How Single Side Chains Change an Antibody's Predicted Grip on an Rrf2 Family Regulator

The target is an Rrf2 family transcriptional regulator from Candidatus Falkowbacteria; the sequence shown may be one domain of it.

Target sequence: MFQISAKTDYGLLIMLELARHTDQVVPLSPLAKRLKVSSPYLSQIANHLQKAGLIISREGSGGGYTLARPASKIEVMSVLEALSGEMKVRCTHSGGACPHFRDCGLKSAWPILIDDIKLSLSKRTLSSLLKQTI

Starting antibody, heavy chain (HC) and light chain (LC) variable domains, each numbered sequentially: VH: EVQLVESGGGLVQPGGSLRLSCEASEIISNNYSMNWVRQAPGKGLEWVSIIDPKNYIDYADSVKGRFTISRDNSKNTMYLQMNSLRAEDTAVYYCARDLLPYTPGFWGQGTLVTVSS VL: QSVLTQPPSVSAAPGQKVTISCSGSSSNIGRRFVSWYQQLPGTAPKLLIYDNNKRPSGIPDRFSGSKSGTSATLGITGLQTGDEADYYCGTYDADLEYFVFGGGTKLTVL

Structure prediction before any mutation:
């Protein structure tokens, strides 16, 4: 069973918080307090999102972040890849390093299944995900 | 102090093409979106297109499918390829660098495009 | 025909105060940062206000911005003859999915 990492979960929460407040600069300290996590931890996650071009640091009084693009123009898949890297399985990722690679009946199937998952996730924008939350 | 200089404007017949250039005095690629904005004679401002640092591109509906924005970061230059030009495309075309996303903060002086028979 | 509506013109005497309105909707001003632009006769536009109420460096504090609900307002106090210009509001519109300007307001200083 796939699990969503804490880093990915909190990164999505940062993105959704920014998406809810499109007319203001959003500081992370109140969010860190609300989520009961350290501010340095959220700042580390924000750095990954910023390096991926998904959020922008805003300087000056109040400091914080805004989205780099409107939420309708941000794919959820882009957020996931910024935080967890490209989705891969060990056999195809390792280039045949798996002991079963030569004999594995799934080596041709895994790329197809991964591509189907990626395609499904790429249809979701940050704004469509925001509409699903309460 | 950012300076932006547009060029490539001129007279063209309906159905013709022009390519506009916008040269920046500083590196434009790292953290700044670039815009084209036009102003028909005696009229207000009309936003045309944007290209962001990650090459996300958007167009106003009035030009979608006819205009193509691009950039060459090695030359600090942005372009607007305008095809299938119409009389209503007659305007001064400004390039503008965003201060913040979707906030054109630094403007060139414009280049005139006239589409006339 | 902009989704952002401004009065076509306003006027006031030197030294007085004027306000310029920009009316929009929940798809734009109601949920997005508003910016204001000044265009002096024969010149390119200049950013005057960003983030609803912030001034870029070099803009005097007699220029102010605010918004309430789906409307934004540019305020100019201590009017000078050099303030005679066209003024535009601008913001992102979520229904159009791109940036729009208001129709513009011509300020005359009498």
């Amino acid at each position: 069973m796939f699990q969503i990492s804490a880093k990915t979960d909190y990164g999505l929460l940062i993105m959704l918080e920014l998406a809810r407040h499109t007319d203001q600069v959003v500081p992370l300290s109140p969010l860190a307090k609300r989520l009961k996590v350290s501010s340095p931890y959220l700042s580390q996650i924000a750095n990954h999102l910023q390096k991926a071009g998904l959020i922008i640091s805003r300087e000056g009084s109040g400091g914080g972040y805004t989205l780099a693009r409107p939420a309708s123009k941000i794919e959820v898949m882009s957020v996931l890849e910024a935080l967890s890297g490209e989705m891969k399985v060990r056999c195809t990722h390792s280039g045949g390093a798996c002991p079963h690679f030569r004999d594995c009946g799934l080596k041709s199937a895994w790329p197809i299944l991964i591509d189907d998952i990626k395609l499904s996730l790429s249809k979701r924008t940050l704004s469509s995900l925001l509409k699903q939350t309460i | 102090e950012v300076q932006l200089v547009e060029s490539g404007g001129g007279l063209v017949q309906p159905g013709g093409s022009l390519r506009l250039s916008c040269e920046a005095s500083e590196i434009i690629s790292n953290n700044y979106s670039m815009n084209w904005v036009r102003q028909a004679p005696g009229k207000g401002l009309e936003w045309v297109s944007i290209i962001d640092p990650k090459n996300y591109i958007d167009y106003a509906d009035s030009v979608k499918g006819r205009f193509t924005i691009s950039r060459d970061n090695s030359k600090n230059t942005m372009y607007l390829q305008m095809n299938s030009l119409r009389a209503e495309d007659t305007a001064v075309y400004y390039c503008a660098r965003d201060l913040l996303p979707y906030t054109p903060g630094f403007w060139g002086q414009g280049t005139l495009v006239t589409v006339s028979s | 025909q902009s989704v952002l509506t401004q009065p076509p013109s306003v006027s006031a005497a030197p030294g007085q105060k004027v306000t310029i309105s920009c009316s929009g909707s929940s798809s734009n001003i109601g949920r997005r940062f508003v910016s204001w632009y000044q265009q002096l006769p024969g010149t390119a536009p200049k950013l005057l206000i960003y983030d609803n109420n912030k001034r870029p460096s070099g803009i005097p504090d007699r220029f102010s911005g605010s918004k309430s609900g789906t409307s934004a307002t540019l305020g100019i106090t201590g009017l000078q003859t050099g303030d005679e210009a066209d003024y535009y509001c601008g913001t992102y519109d979520a229904d159009l999915e791109y940036f729009v300007f208001g129709g513009g307001t011509k300020l005359t200083v009498l």

Structures and outcomes alike are computed, not measured: each effect comes from comparing how a structure prediction model scores the interface of one design against another.

Trial 1. The starting antibody is the current lead, and the swap is phenylalanine in place of HC Tyr102, in CDR-H3. This variant of the binder is predicted to lose affinity by a large margin, so the lead stays. Tyr102 rests against the target's Pro70; with phenylalanine, the model no longer places the interface reliably, so no new contact can be read. The ring remains and only the hydroxyl goes, which suggests that this position needs some polarity, although the contact with Pro70 does not itself show why.

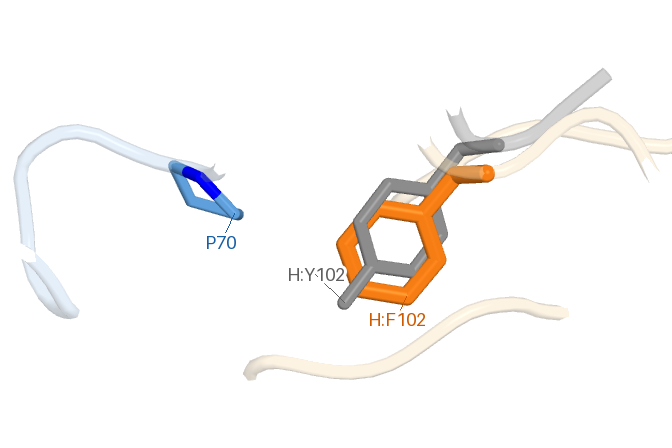
Phenylalanine (orange) in place of HC Tyr102 (gray), beside the target's Pro70 (blue). Throughout, dashed lines are the polar contacts of just the one model drawn; only those that persist from model to model count as bonds in the text.

Trial 2. Four swaps come together: phenylalanine in place of HC Tyr56 (CDR-H2), phenylalanine in place of HC Tyr102, asparagine in place of LC Arg32 and tyrosine in place of LC Phe33 (both CDR-L1). Engagement of the target by this variant is predicted to wane sharply, and the lead is kept. In the lead, Tyr56 covers the target's Arg69 and Lys73 and hydrogen-bonds to Lys73, Arg32 lies on Thr22, and Phe33 sits over Asp23 and Gln24. None of these can be traced reliably in the variant. Phenylalanine at 56 could not keep that hydrogen bond, but since Phe102 alone was already predicted far worse, the other three swaps cannot be judged.

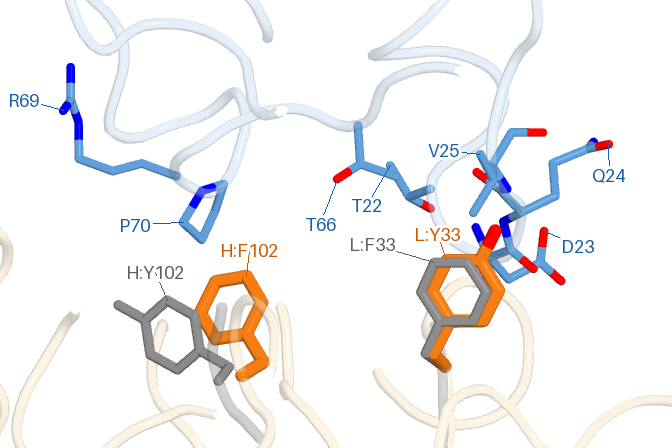
Tyrosine in place of LC Phe33 and phenylalanine in place of HC Tyr102, laid onto the earlier design's pose near the target's Asp23, Gln24 and Pro70.

Trial 3. The swap is asparagine in place of LC Phe33. Binding to the target is what is examined, and the predicted result is a large loss relative to the current lead, which stays. Phe33 spreads over the target's Asp23 and Gln24 from CDR-L1. Asparagine is smaller, polar and has no ring, so it probably cannot cover the same surface; the model gives no dependable placement for it.

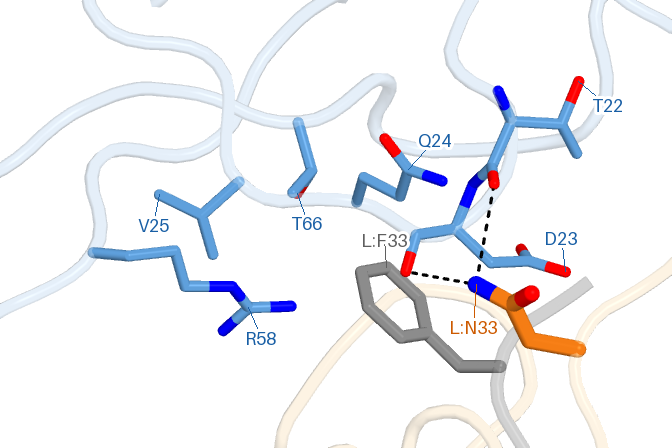
Asparagine in place of LC Phe33, near the target's Asp23 and Gln24.

Trial 4. The swap is tyrosine in place of HC Leu100, in CDR-H3. Predicted binding goes up, a plain gain, and the variant becomes the current lead. Leu100 touches only the target's Arg58, whereas Tyr100 touches both Arg58 and Ile56. The larger aromatic side chain likely covers more of this strand while tolerating the charged arginine beside it.

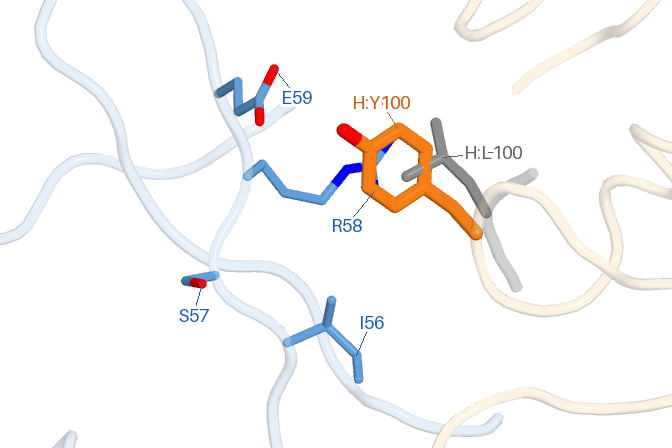
Tyrosine in place of HC Leu100, near the target's Ile56 and Arg58.

Trial 5. Four swaps come together: leucine in place of HC Tyr100, which restores the starting residue, phenylalanine in place of HC Tyr102, glycine in place of LC Asp51 (CDR-L2) and leucine in place of LC Glu97 (CDR-L3). Against the current lead, this variant likely loses on binding by a wide margin, and nothing is carried forward. In the lead, Asp51 forms a salt bridge with the target's Arg58, and the backbone of Glu97 hydrogen-bonds to Lys73. The variant's own contacts cannot be trusted. Uncharged glycine could not form the Asp51 salt bridge, but Phe102 is present again, so the blame cannot be divided.

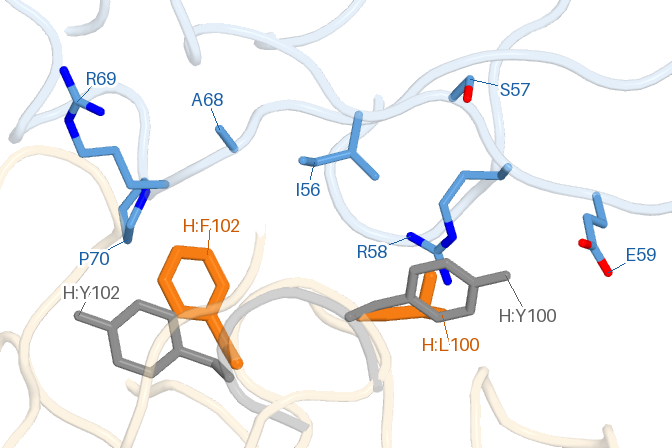
Leucine in place of HC Tyr100 and phenylalanine in place of HC Tyr102, laid onto the earlier design's pose near the target's Ile56, Arg58 and Pro70.

Trial 6. Four swaps come together: arginine in place of HC Lys54 (CDR-H2), leucine in place of HC Tyr100, tyrosine in place of LC Arg32 and glutamate in place of LC Ala94 (CDR-L3). The variant is predicted to lose affinity, a plain loss, and the lead stays. Lys54 rests on the target's Gly53; Arg54 instead touches Ala52 and hydrogen-bonds to the backbone of Lys51. Tyr32 stays on Thr22, Glu94 merely grazes Ser127 where Ala94 had no lasting contact, and LC Tyr92 gains a hydrogen bond to Ser72. Leu100 keeps Arg58 but gives up Ile56. That smaller reach may account for part of the loss, though its share is not isolated.

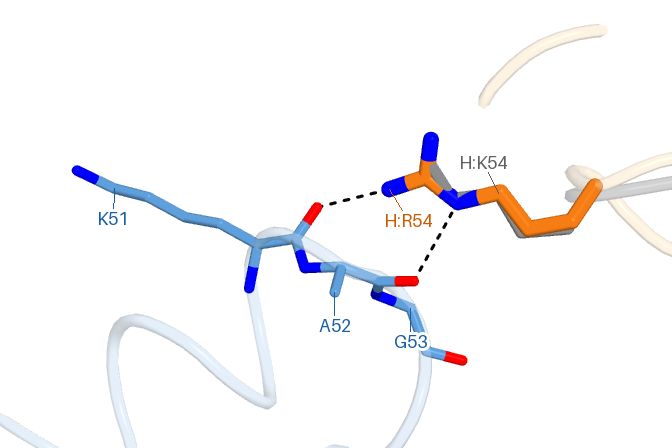
Arginine in place of HC Lys54, near the target's Lys51, Ala52 and Gly53.

Trial 7. Four swaps come together: asparagine in place of HC Asp58 (CDR-H2), leucine in place of LC Phe33, lysine in place of LC Tyr50 (framework) and serine in place of LC Asp51. Engagement is predicted to wane sharply, so the lead is unchanged. In the lead, Asp58 forms a salt bridge with the target's Lys73, Asp51 forms one with Arg58, and Tyr50 only brushes Arg58. Asparagine and serine carry no charge, so both salt bridges would be lost, a likely contributor. The variant has no dependable pose, and no single swap can be blamed.

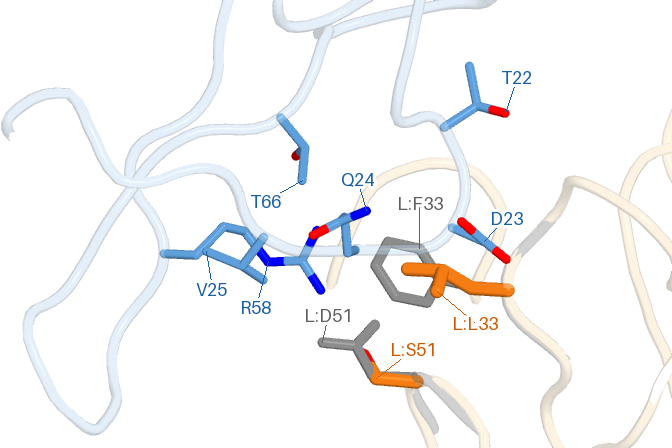
Leucine in place of LC Phe33 and serine in place of LC Asp51, laid onto the earlier design's pose near the target's Asp23, Gln24 and Arg58.

Trial 8. The swap is threonine in place of HC Pro101, in CDR-H3. Binding is examined once more, and the predicted result is parity with the current lead, which stays as it was. Pro101 touches the target's Ile56 and Ala68. Thr101 keeps Ala68, releases Ile56, and adds a side-chain hydrogen bond to the backbone of Ala68; HC Lys54 also comes to rest on Ala52. The new hydrogen bond may offset the lost contact.

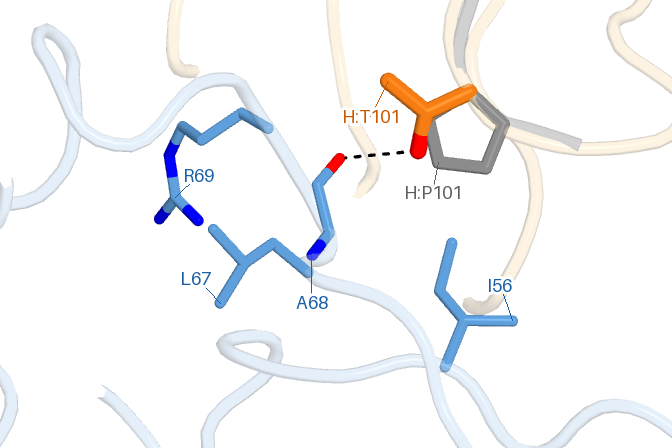
Threonine in place of HC Pro101, near the target's Ile56 and Ala68.

Trial 9. Four swaps come together: glycine in place of HC Asp58, lysine in place of LC Gly30 (CDR-L1), lysine in place of LC Tyr50 and histidine in place of LC Asn52 (CDR-L2). Predicted binding goes down, and far down, so the lead stays. His52 does gain a hydrogen bond to the backbone of the target's Asp23, and Lys30 grazes Asp23 much as Gly30 did. But Gly58 makes no lasting contact, Lys50 loses the light touch on Arg58, and LC Arg32 leaves Thr22. LC Glu97 trades its backbone hydrogen bond to Lys73 for side-by-side contact. Losing the negative charge opposite Lys73 may outweigh the gain at His52, though the swaps are not separated.

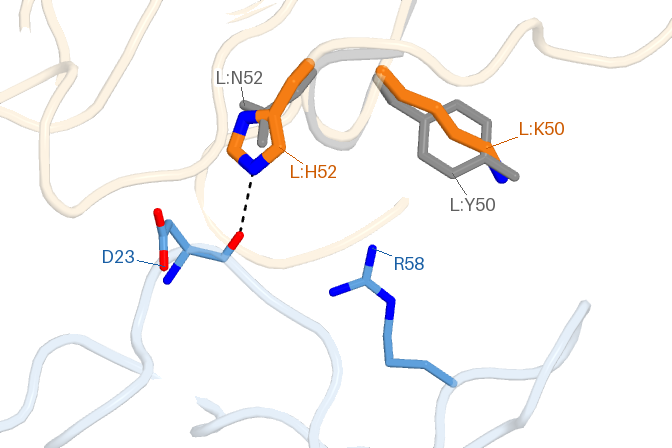
Histidine in place of LC Asn52 and lysine in place of LC Tyr50, near the target's Asp23 and Arg58.

Trial 10. The swap is tryptophan in place of LC Tyr92, in CDR-L3. Against the current lead, it likely loses on binding, plainly but not drastically, and is not adopted. Trp92 stays on the target's Pro70, as Tyr92 did. Around it, HC Lys54 gains a hydrogen bond to the backbone of Lys51 and HC Tyr102 reaches Arg69, while LC Glu97 loses its backbone hydrogen bond to Lys73. That last change may matter, but the contacts as a whole do not settle the result.

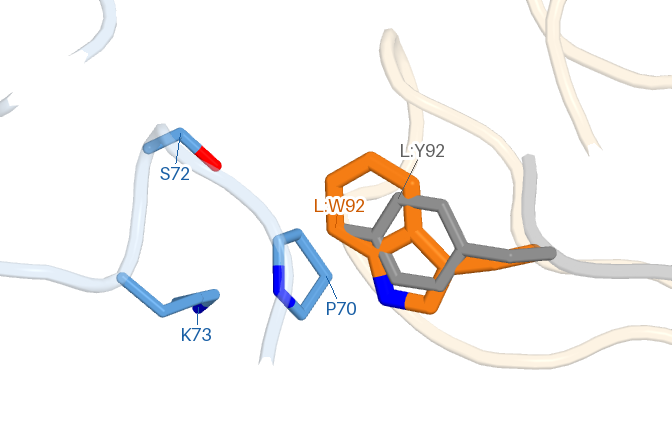
Tryptophan in place of LC Tyr92, near the target's Pro70, Ser72 and Lys73.

Trial 11. Four swaps come together: threonine in place of HC Tyr56, phenylalanine in place of HC Tyr102, serine in place of LC Gly30 and histidine in place of LC Tyr50. The variant is predicted to lose affinity by a large margin, and the lead stays. Tyr56 lies across the target's Arg69 and Lys73, while Gly30 and Tyr50 make only slight contact with Asp23 and Arg58. No new contacts can be read reliably. Threonine is small and has no ring, so it probably covers less of the two basic residues, but Phe102 clouds the comparison here too.

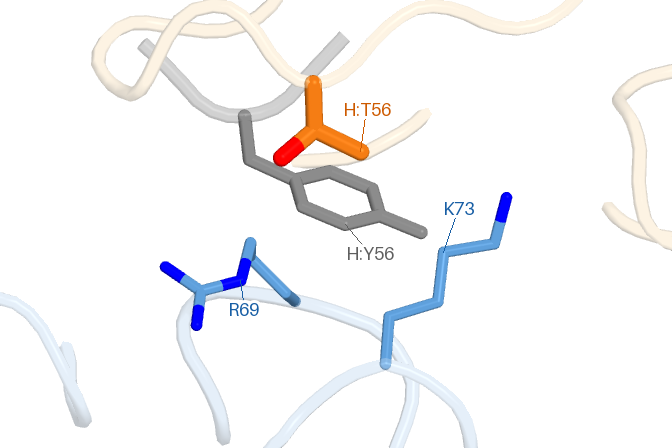
Threonine in place of HC Tyr56, near the target's Arg69 and Lys73.

Trial 12. The swap is valine in place of HC Asp52, in CDR-H2. Engagement of the target is predicted to wane sharply, and the lead is kept. Asp52 forms a salt bridge with the target's Arg69; Val52 manages only a faint touch on Ala68. An uncharged side chain cannot pair with arginine, which is the likely reason for so large a loss from one swap.

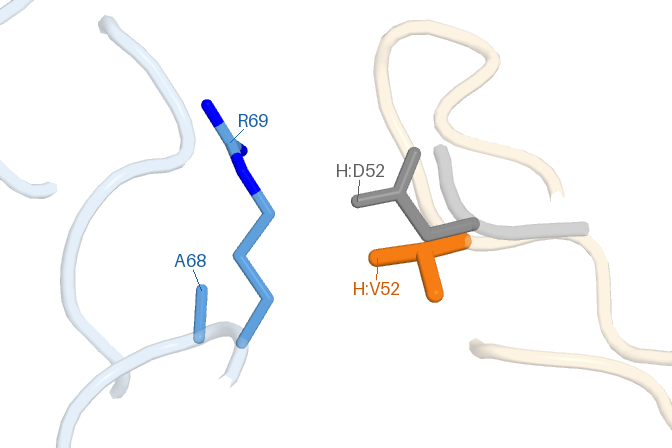
Valine in place of HC Asp52, near the target's Ala68 and Arg69.

Trial 13. Three swaps come together: threonine in place of HC Pro101, histidine in place of HC Tyr102 and tyrosine in place of LC Arg32. The predicted result is a plain gain over the current lead, and all three are carried forward. Thr101 again hydrogen-bonds to the backbone of the target's Ala68, His102 stays on Pro70, and Tyr32 stays on Thr22. HC Lys54 now touches Ala52 and hydrogen-bonds to the backbone of Lys51. Thr101 alone gave parity, so the gain probably needs His102, Tyr32 or the combination. Unlike phenylalanine, histidine offers a ring that is also polar, which may suit position 102.

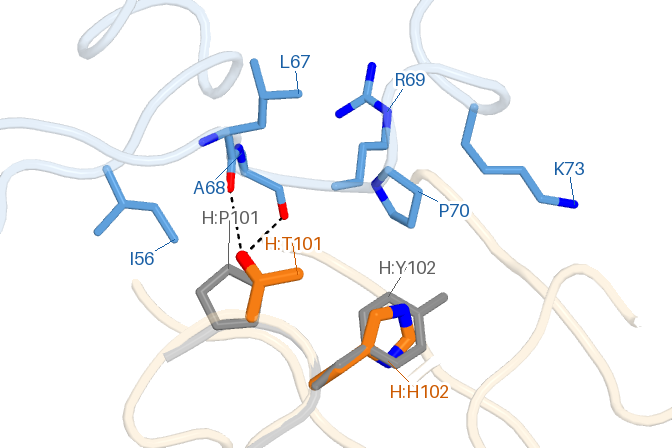
Threonine in place of HC Pro101 and histidine in place of HC Tyr102, near the target's Ala68, Arg69 and Pro70.

Trial 14. Four swaps come together: lysine in place of HC Asn31 (CDR-H1), tryptophan in place of LC Tyr92, aspartate in place of LC Ala94 and glutamate in place of LC Tyr98 (these three in CDR-L3). Predicted binding goes up, again a plain gain, and all four join the current lead. Trp92 now spans the target's Pro70 and Lys73, where Tyr92 met only Pro70. The other three positions have no lasting contact before or after. The broader ring may help, yet Trp92 alone was predicted worse in an earlier lead, so its value seems to depend on its surroundings.

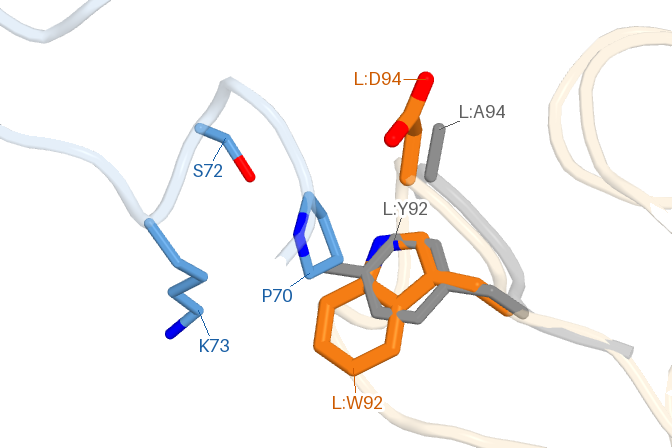
Tryptophan in place of LC Tyr92 and aspartate in place of LC Ala94, near the target's Pro70 and Lys73.

Trial 15. Three swaps come together: tryptophan in place of HC Tyr56, glutamate in place of HC Asp58 and tryptophan in place of LC Phe33. Against the current lead, the variant likely loses on binding, a plain loss, and none is kept. Trp56 adds the target's Pro70 to Arg69 and Lys73, Glu58 keeps the salt bridge with Lys73, and Trp33 extends to Val25 and Thr66 with a hydrogen bond to the backbone of Asp23. HC Lys54 also touches Gly53, but HC Thr101 loses Ala68. The bulkier side chains may disturb their neighbors; the contacts, mostly gains, do not explain the loss.

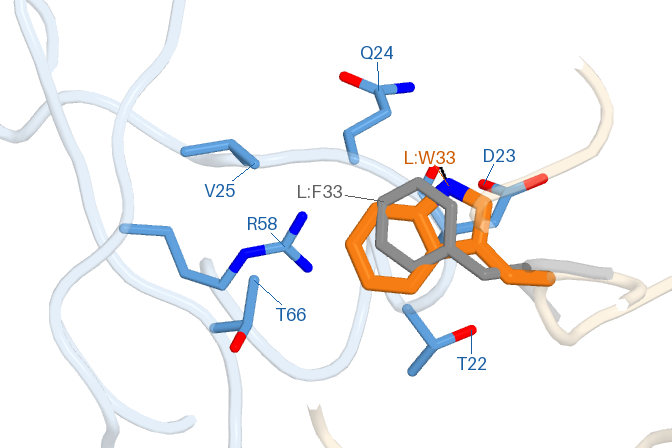
Tryptophan in place of LC Phe33, near the target's Asp23, Gln24, Val25 and Thr66.

Trial 16. The swap is leucine in place of HC Tyr100. The variant is predicted to lose affinity, a plain loss, so tyrosine stays. Both side chains touch the target's Arg58, and LC Tyr32 even gains contact with Pro70. Leucine is smaller and lacks a ring, so it likely covers Arg58 less well, in keeping with trial 4.

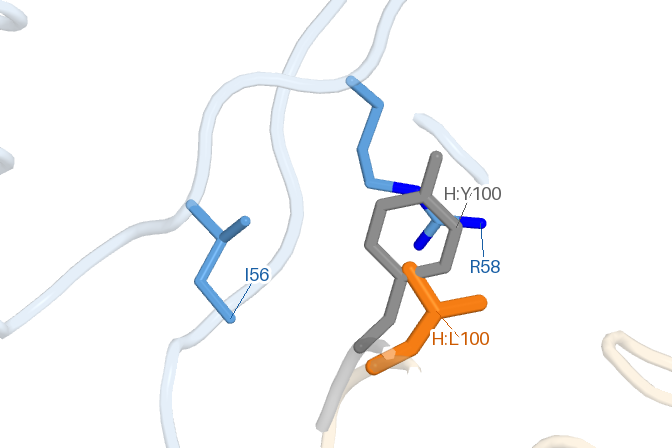
Leucine in place of HC Tyr100, near the target's Ile56 and Arg58.

The overall best is the lead set in trial 14, predicted to bind far better than the starting antibody. It carries Lys31, Tyr100, Thr101 and His102 in HC, and Tyr32, Trp92, Asp94 and Glu98 in LC.

Sequence of the best design: VH: EVQLVESGGGLVQPGGSLRLSCEASEIISNKYSMNWVRQAPGKGLEWVSIIDPKNYIDYADSVKGRFTISRDNSKNTMYLQMNSLRAEDTAVYYCARDLYTHTPGFWGQGTLVTVSS VL: QSVLTQPPSVSAAPGQKVTISCSGSSSNIGRYFVSWYQQLPGTAPKLLIYDNNKRPSGIPDRFSGSKSGTSATLGITGLQTGDEADYYCGTWDDDLEEFVFGGGTKLTVL

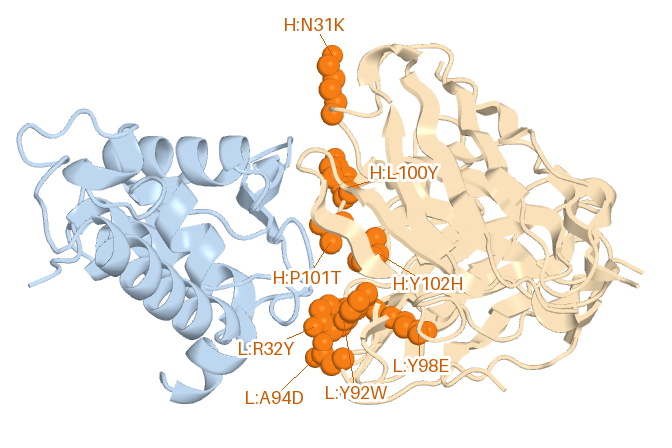
The whole complex, target pale blue and binder pale orange, with the side chains that differ from the starting antibody as orange spheres.

What this target wants from a binder, as far as the predictions go, is negative charge set against its basic patch. HC Asp52 facing Arg69 has the clearest support. HC Asp58 facing Lys73 and LC Asp51 facing Arg58 look important too, but were changed only alongside other residues. LC Glu97 also pairs with Lys73, with the same caveat.

Between these charges, the predictions favor aromatic side chains. Tyrosine beats leucine at HC 100, in both directions. LC Phe33 should stay: asparagine alone is far worse, and the other replacements lost in company. HC Tyr56 is best left alone, on less certain evidence. HC 102 appears to want a ring with some polarity, tyrosine or histidine, and not phenylalanine. At HC 101, threonine matches proline. Tryptophan at LC 92 is favored only within the later combination.

The swaps to avoid are those that strip acids facing Arg58, Arg69 or Lys73, or trade the key rings for small side chains. Extra bulk or extra contacts alone are no assurance of a better predicted binder.